# Antibody Fv mutations against a DUF4177 domain-containing protein

The target is a DUF4177 domain-containing protein from a Chloroflexota bacterium, or possibly one domain of it.

Target sequence: MVLRRFAAKEAITLAAWEYKIAYVDFRGRISSEGVEFIRQQGEHRTSFATRYLSTLGQDGWELAAVHPLIRTESSYFILKRPATEAKKEG

Starting Fv, heavy (H:) and light (L:) chains: VH: QVQLKQSGPGLVQPSQSLSITCTVSGFTSDDYTDHWVRQSPGKGLEWLGVILWLGSTDYNTPFTSRLSINKDNSKSQVFFKMNSLQSNDTAIYYCARLQLPEPEYGTYWGQGTLVTVSA VL: DILLTQSPVILSVSPGERVSFSCRASQSVSNYLHWYQQRTNGSPRLLIKYATTLMDGIPSRFSGSGSGTDFTLSINSVESEDIADYYCQQDKNPRLTFGAGTKLELK

Computed backbone of the complex, before any changes:
């Protein structure tokens, strides 16, 4: 009982987050940090967006928000994941 | 089949307004955007502007003060209006869908409307 | 705006010859470069999308190559029906631009 209590205290850390923003234009083209994610031949734009998000998900990214840009009918995807230091401690 | 059909006047007086209606048929999706392009001997193919599905527009810089593109999705119609025409606006005006490389969509052009601005 | 420069202005060839059309972009357009054919009194017709992909119904004698800033359209054996103007167009930028065109004519 006592050892469990001490081990729990050692693990207490505040979560820190790493963020990524992707731009999705009105045509469904996706870019992030100056790099365009390339659509495969014949790939429907929703399958493409799914593949993008799933690829990032394999690297720990979670979609946190979608921010619509009404004037250009485009959006930002805002993704987050635990920071490497916080992730290793958690 | 997919068709873009254009209507509007062929002869326009200087300083008058040009109005062209593009009627779109044969489409089953709202994945397209509608562009306007004109063609003249002096400037070739010149992009004028676009209207997106929700009605957002973008106009080429020289035309921002006199160009208006609108649409009525319930009638599958796109409306082009340009004010203050001069003789150098004489051209063939096209409505077109110039993007969408997805397998079920292609690029489609109207038949063109020859607009002559008399001197 | 992205400027597209086509050369030459006119290509005069005999039937059966191979011909190539050049298009250069003022900045990289990746593969977002498309080729159109326009016959006399016709509307533009999309031949090649994304630099290299032949549209359905376009004869296999047409091909496209290039990426970035330098692009080529080729016809490996010109036929009389290929007499037309040829344009490149980019949509890397949502504000579309066209090349000035190359006229193909028979000798």
């Amino acid at each position: 009982m006592v050892l469990r209590r001490f081990a729990a205290k050692e693990a207490i850390t505040l979560a820190a987050w790493e963020y990524k923003i992707a731009y999705v234009d009105f045509r469904g083209r996706i870019s992030s940090e100056g790099v365009e994610f390339i659509r495969q031949q014949g790939e429907h734009r929703t399958s493409f967006a799914t593949r993008y998000l799933s690829t990032l998900g394999q690297d720990g990214w979670e979609l946190a928000a979608v921010h619509p840009l009404i004037r250009t009918e485009s959006s930002y995807f805002i993704l987050k994941r635990p920071a490497t230091e916080a992730k290793k401690e958690g | 089949q997919v068709q873009l059909k254009q209507s509007g006047p062929g002869l326009v007086q200087p300083s008058q307004s040009l109005s062209i209606t593009c009627t779109v048929s044969g489409f089953t999706s709202d994945d397209y955007t509608d562009h306007w392009v004109r063609q003249s001997p002096g400037k070739g193919l010149e992009w004028l502007g676009v209207i997106l599905w929700l009605g957002s527009t973008d106009y080429n810089t020289p035309f921002t003060s006199r160009l208006s593109i609108n649409k009525d999705n319930s009638k599958s119609q796109v409306f082009f209006k340009m004010n203050s025409l001069q003789s150098n606006d004489t051209a063939i005006y096209y409505c077109a869908r110039l993007q969408l490389p997805e397998p079920e969509y292609g690029t489609y052009w109207g038949q063109g409307t020859l607009v002559t601005v008399s001197a | 705006d992205i400027l597209l420069t086509q050369s030459p202005v006119i290509l005069s060839v005999s039937p059966g010859e191979r011909v190539s059309f050049s298009c250069r972009a003022s900045q990289s357009v990746s593969n977002y470069l498309h080729w159109y054919q326009q016959r006399t009194n016709g509307s533009p017709r999309l031949l090649i999308k994304y630099a290299t992909t032949l549209m359905d119904g376009i004869p296999s004698r047409f091909s496209g190559s290039g990426s970035g800033t330098d692009f080529t359209l080729s016809i490996n054996s010109v036929e009389s029906e290929d007499i037309a103007d040829y344009y490149c167009q980019q949509d890397k930028n949502p504000r579309l631009t066209f090349g000035a065109g190359t006229k193909l004519e028979l000798k």

All structures and binding outcomes here are predicted by computation, and none has been measured.

## Heavy-chain loops facing E73 and R45

The first mutant is H:L54→R in CDR-H2 (numbering is sequential along each chain, and residues without a prefix are the target's). In the starting design, which serves as the reference, this leucine rests against E73 and hydrogen-bonds to it through the backbone. The modelled interface is essentially unchanged in quality, and the reference stays. Arginine keeps both interactions but forms no salt bridge with E73, which may be why its charge brings no benefit. H:E102 gains contact with R39, while the hydrogen bonds from H:W53 to E73 and from H:S56 to I70 lapse.

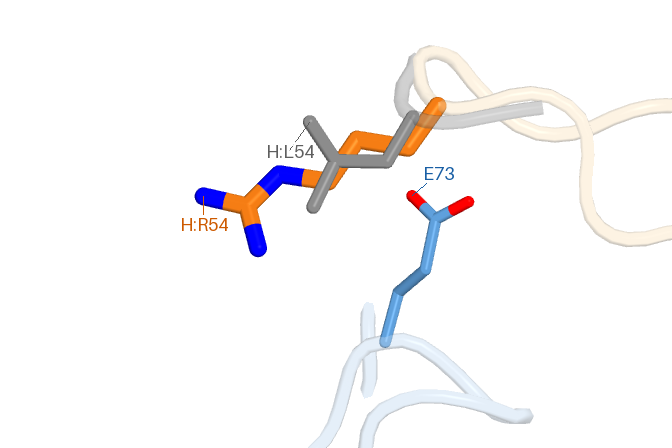
H:L54→R beside E73, with the old side chain in gray, the new one in orange and target residues in blue. The close-ups each come from a single predicted structure, whose polar contacts are dashed; a bond that most other predictions lack is treated as absent in the text.

The next mutant combines H:D31→S, H:L54→R and L:Y32→I. Besides the leucine at E73, these replace a CDR-H1 aspartate that forms a salt bridge with R45 and a CDR-L1 tyrosine that lies against R29 and hydrogen-bonds to E36. It is expected to be a much weaker binder. No reliable placement on the target emerges. Since H:L54→R alone is tolerated in this background, the lost charge pair or the lost tyrosine is the likelier cause.

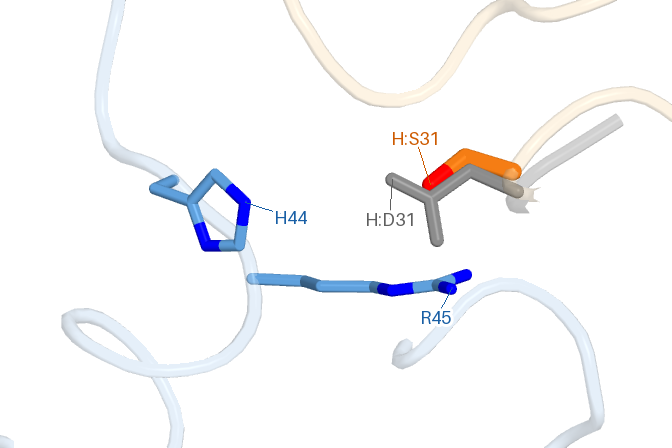
H:D31→S near H44 and R45, with the mutant laid onto the earlier design's pose.

H:D31→Y, H:G55→S and H:P103→T together alter the partner of R45, a glycine whose backbone binds E73, and a CDR-H3 proline touching G42. The modelled interface deteriorates sharply, and the position of the Fv becomes uncertain. Tyrosine cannot supply the negative charge, and serine may disfavor a backbone shape open to glycine, but these effects cannot be separated.

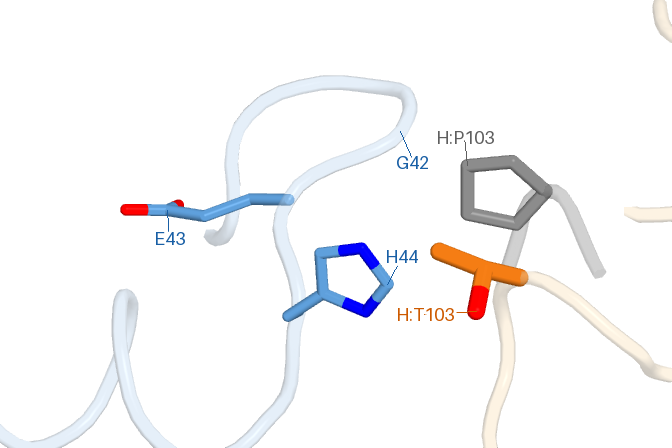
H:P103→T with G42, E43 and H44.

## CDR-L3 and F26

L:P94→T replaces a proline that sits against the ring of F26. This mutant is expected to be a stronger binder and becomes the reference. Threonine keeps the F26 contact, but the Fv settles differently: H:D31 adds a salt bridge with R39, H:L52 reaches T72 and H:W53 meets H44. H:S56 gives up its hydrogen bond to R71, L:Y32 no longer lies against E36, and L:D91 loses its backbone bond to R29. Removing the proline's constraint plausibly lets the loop accommodate a better overall fit.

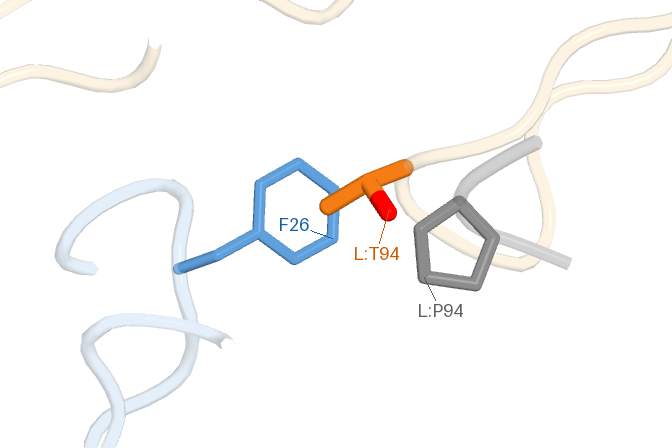
L:P94→T beside F26, with the old binder laid onto the new pose.

## The E73 site and neighboring loops

H:L54→R is now made in the reference carrying L:T94, where the leucine still touches E73 and bonds to it through the backbone. This time the modelled interface deteriorates severely, with no dependable binding geometry. The contacts do not explain the difference from the first mutant. A mutation that is neutral in one background evidently need not be neutral in a close relative.

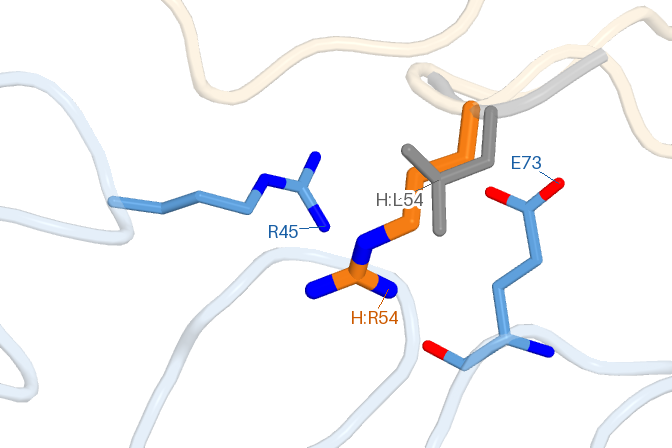
H:L54→R near R45 and E73, with the mutant laid onto the earlier design's pose.

The pair H:Y32→R and H:L52→F changes a tyrosine that grazes R39 and R45 and a leucine nestled against T72 and E73. A much weaker binder is expected. The complex cannot be modelled with confidence. The new arginine could be repelled by the target's arginines, and phenylalanine could crowd the E73 site, though neither is tested alone.

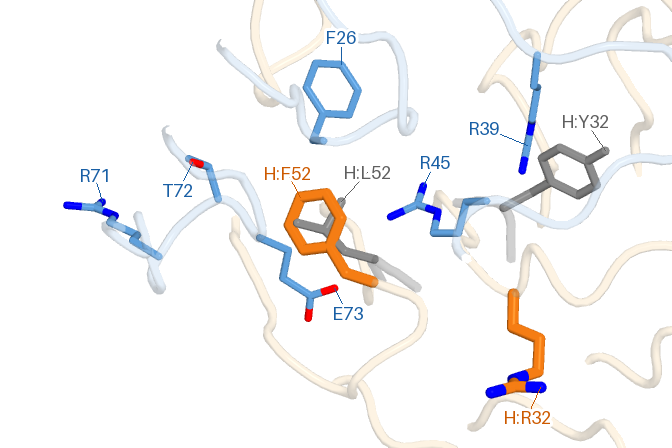
H:L52→F and H:Y32→R with F26, R39, R45, R71, T72 and E73.

Another mutant carries H:L54→F, H:E104→H and L:D91→E. In the reference, H:L54 meets E73, H:E104 touches Q41 and hydrogen-bonds to the G42 backbone, and L:D91 holds R27 through a salt bridge and a backbone hydrogen bond. The modelled interface deteriorates greatly, leaving no trustworthy pose. Even the charge-preserving glutamate might be too long for the R27 geometry, but with three sites disturbed the cause remains open.

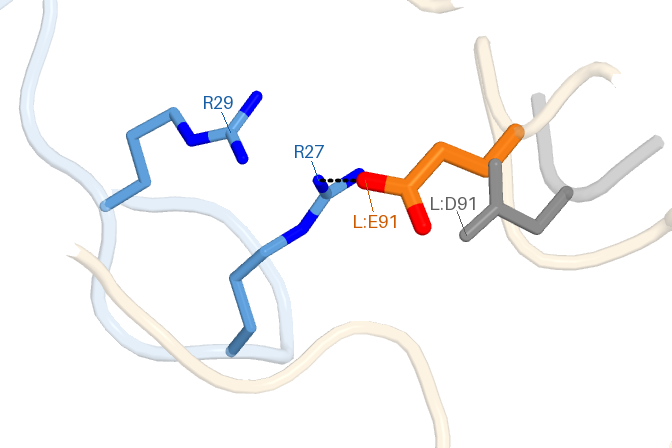
L:D91→E with R27 and R29.

## CDR-H3 between R27 and the I38–H44 loop

H:P101→N, H:P103→A and L:N93→G are introduced together. H:P101 only brushes R27, R29 and R39, H:P103 lies along Q40 and Q41, and L:N93 makes slight contact with F26. The modelled interface improves, and all three mutations enter the reference.

H:N101 rests against R39 and hydrogen-bonds to the Q40 backbone, H:A103 stays on Q40, and L:G93 remains at the fringe of F26 and R27. H:D30 now meets H44 as H:W53 leaves it, and both H:E102 and the L:K92 backbone engage R27. Removing the prolines may let CDR-H3 follow the target loop more closely, with the asparagine amide suited to its exposed backbone. No single mutation can be given the credit.

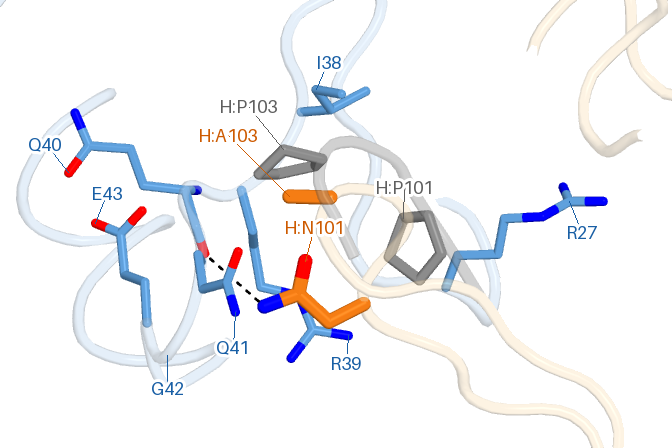
H:P101→N and H:P103→A with R27 and the stretch from I38 to E43.

H:L54→R is next paired with H:L98→E. The first leucine retains its usual hold on E73, whereas the second has no consistent target contact. The mutant is expected to be a weaker binder. H:R54 preserves the E73 interactions and H:E98 forms a salt bridge with R27, but the Fv shifts. It gains contacts at F26, R45 and R71, while H:D30 parts from H44 and both H:D31 and H:N101 part from R39, a trade that appears unfavorable.

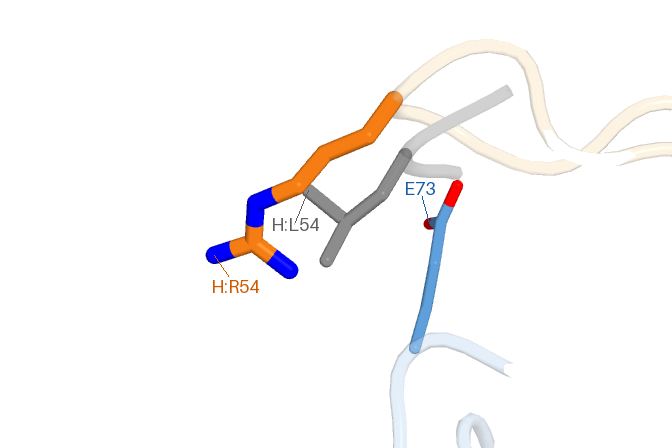
H:L54→R beside E73, with the old binder laid onto the new pose.

H:L98→E alone tests the same noncontacting leucine with CDR-H2 untouched. Again the modelled interface deteriorates. The R27 salt bridge and a shifted pose both recur, with the same losses at H44 and R39 despite new contacts at F26, G42 and R71. The glutamate is therefore sufficient for the setback. Reaching R27 from this position seems to draw the heavy chain away from more useful partners.

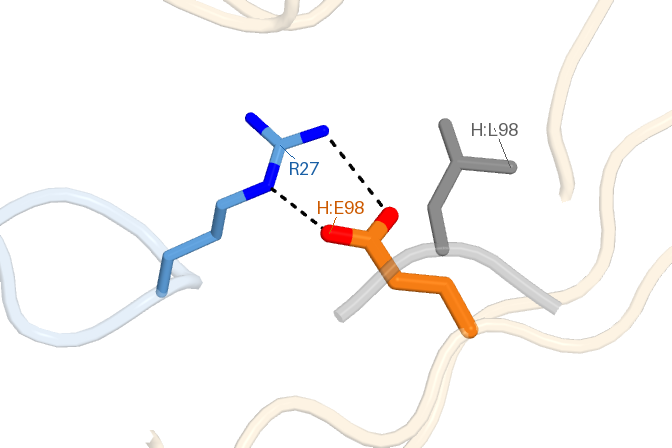
H:L98→E beside R27.

A further mutant joins H:L98→E to H:E104→S, which shortens the residue touching Q41 and bonded to the G42 backbone. It too is expected to bind more weakly than the reference. H:E98 pairs with R27, H:S104 finds no lasting partner, and H:E102 moves against G42 and E43. The familiar losses at H44 and R39 suggest that H:E98 again drives the result.

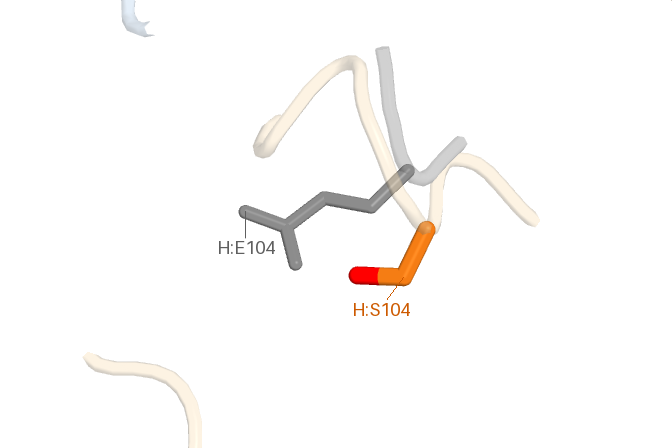
H:E104→S, with the old binder laid onto the new pose and no target residue near enough to be drawn.

## H:L52 beside T72 and E73

H:L52→A and L:Y32→V both reduce side-chain size. The leucine contacts T72 and E73, while the tyrosine now lies across R27 and R29 and hydrogen-bonds to R29. The modelled interface deteriorates drastically, and no convincing arrangement of the complex is found. Either mutation could leave a gap, and valine offers neither a hydroxyl nor a flat ring for the arginines.

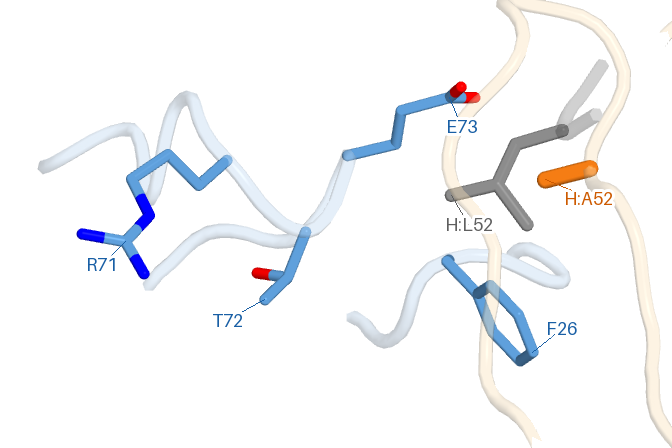
H:L52→A with F26, R71, T72 and E73.

H:L52→E changes only the leucine next to T72 and E73. The expected result is a far weaker binder. The new carboxylate sits close to that of E73, the backbones of H:W53 and H:L54 lose their hydrogen bonds to E73, and H:T33 leaves F26. A new backbone bond from H:L100 to R39 does not compensate. Charge repulsion probably adds to the cost of removing a nonpolar support from this site.

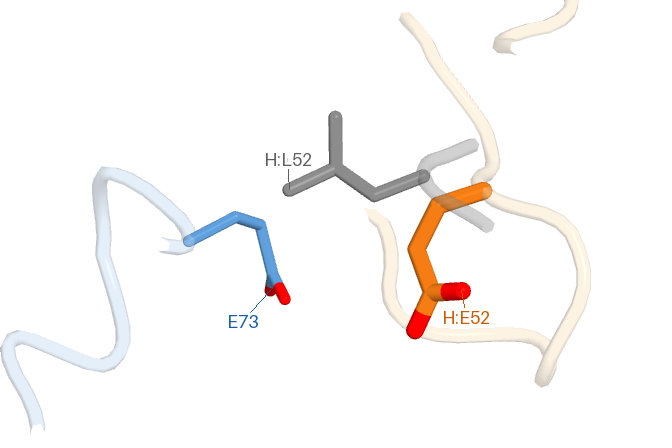
H:L52→E beside E73, with the old binder laid onto the new pose.

## Contacts around R39, G42 and E73

H:D31→E with H:E104→S lengthens the aspartate that bridges R39 and R45 and shortens the glutamate at Q41 and G42. This combination is expected to be a weaker binder. H:E31 keeps the R39 salt bridge and touches H44 and R45, but bonds to the R45 backbone instead of pairing with its charge. H:S104 has no stable contact, H:N101 loses R39 and Q40, and H:E102 comes away from R27. The longer acid may displace CDR-H3, although its effect is not isolated.

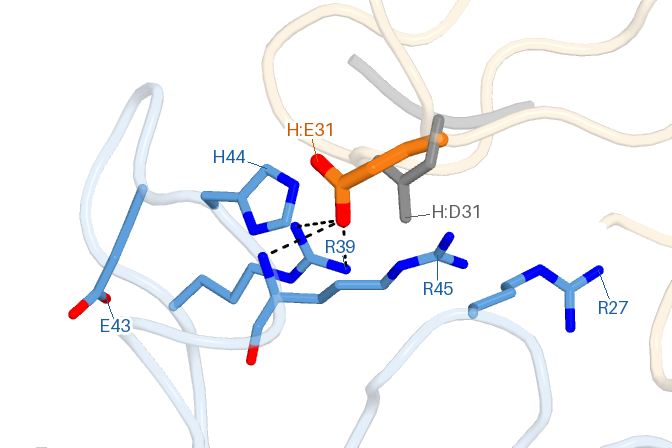
H:D31→E with R27, R39, E43, H44 and R45.

H:E104→S is then combined with L:N31→S. The glutamate has the same contacts with Q41 and G42, and the CDR-L1 asparagine has no regular target partner. Here the modelled interface improves, making this mutant the reference. H:S104 maintains the hydrogen bond to the G42 backbone and H:A103 picks up Q41, while H:T33 loses F26. L:S31 also stays clear of the target. A small neutral side chain may fit well at G42 when the surrounding contacts hold, but an indirect contribution from L:S31 cannot be excluded.

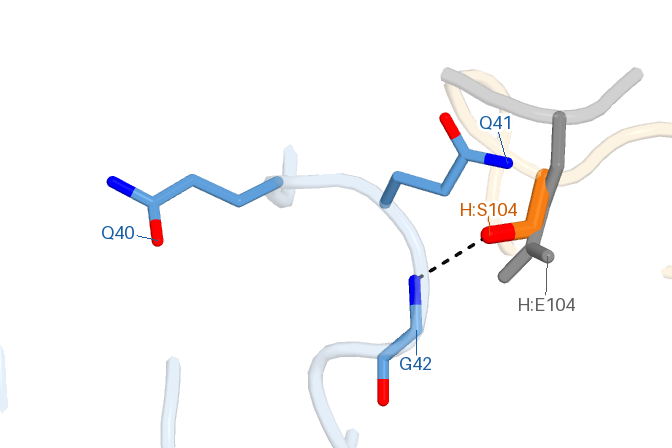
H:E104→S with Q40, Q41 and G42.

H:D31→Y, L:Y50→F and L:K92→H replace the acid paired with R39 and R45, a tyrosine skimming R27, and a lysine whose backbone binds R27. The mutant is expected to be a much weaker binder. In a shifted pose, H:Y31 lies against R27 and R45 and bonds to the R27 backbone, L:F50 is disengaged, and the L:H92 backbone binds R29. H:T33 regains F26, but H:D30 loses H44 and H:N101 loses R39. The missing salt bridges are a plausible cause, though the light-chain mutations may contribute.

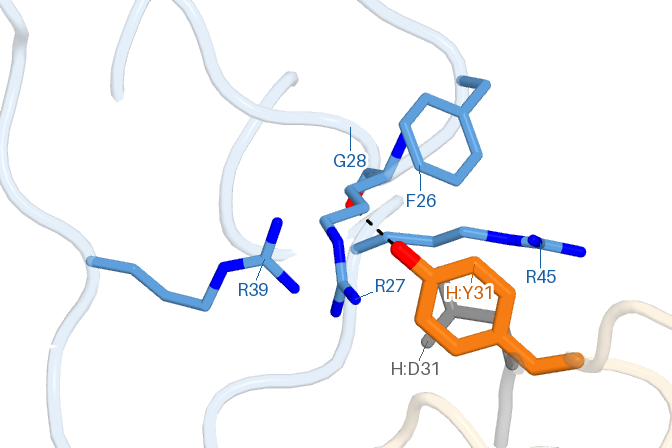
H:D31→Y with F26, R27, G28, R39 and R45.

H:L52→T puts a smaller, polar residue in place of the leucine resting on E73. The modelled interface deteriorates markedly. Threonine touches E73 and even hydrogen-bonds to it, yet the backbone bonds from H:W53 and H:G55 to E73 disappear, as does the bond from H:S56 to I70. Together with the glutamate mutant, this suggests that leucine helps position CDR-H2 around E73 in a way these polar replacements cannot.

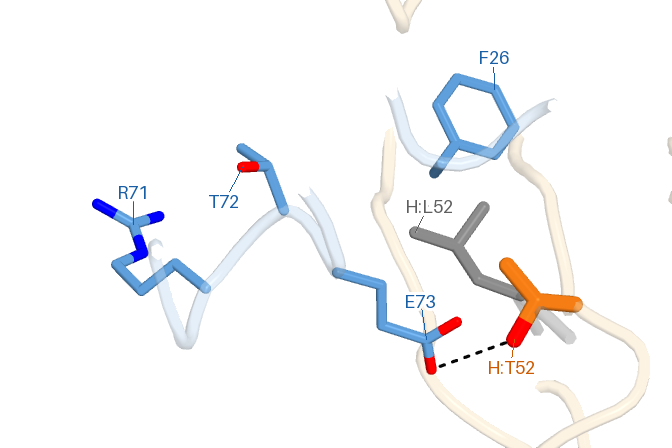
H:L52→T with F26, R71, T72 and E73.

## The assembled interface

The best design carries H:P101→N, H:P103→A, H:E104→S, L:N31→S, L:N93→G and L:P94→T. It is expected to be a far stronger binder than the starting Fv, and its interface is modelled with confidence.

Final sequence: VH: QVQLKQSGPGLVQPSQSLSITCTVSGFTSDDYTDHWVRQSPGKGLEWLGVILWLGSTDYNTPFTSRLSINKDNSKSQVFFKMNSLQSNDTAIYYCARLQLNEASYGTYWGQGTLVTVSA VL: DILLTQSPVILSVSPGERVSFSCRASQSVSSYLHWYQQRTNGSPRLLIKYATTLMDGIPSRFSGSGSGTDFTLSINSVESEDIADYYCQQDKGTRLTFGAGTKLELK

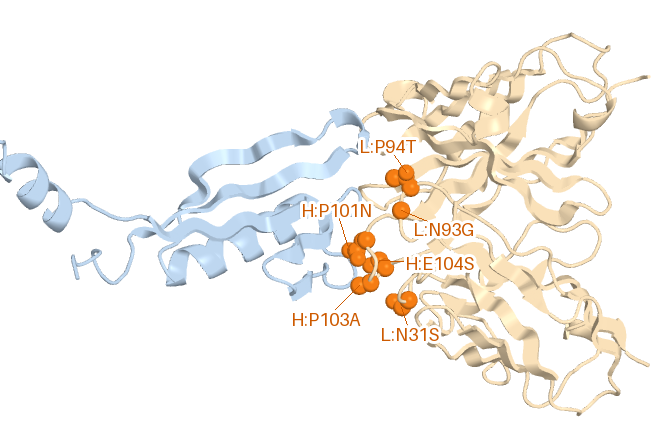
The whole final complex, with the target in pale blue, the binder in pale orange and the side chains that differ from the start as orange spheres.

The predictions favor a CDR-H2 that surrounds E73 with backbone hydrogen bonds from H:W53 through H:S56, supported by the H:S56 hydroxyl and nonpolar leucines at H:52 and H:54. The target's arginines are met by acids: H:D31 for R39 and R45, L:D91 for R27 and H:E102 for R29, with the L:Y32 ring and hydroxyl alongside R27 and R29. H:D30 hydrogen-bonds to H44, and H:L100 and L:T94 cover F26. Along R39–E43, the favored CDR-H3 has compact, neutral residues, with H:N101 and H:S104 bonding to the target backbone and H:A103 fitting against Q40 and Q41.

The predictions disfavor acidic or small polar residues at H:52 and glutamate at H:98, and arginine at H:54 is neutral at best. Replacing H:D31 or L:Y32 also looks risky, although those mutations appear only in combinations. On this target, a new salt bridge or hydrogen bond is not predicted to help if it costs the existing hold on E73, R39 and H44.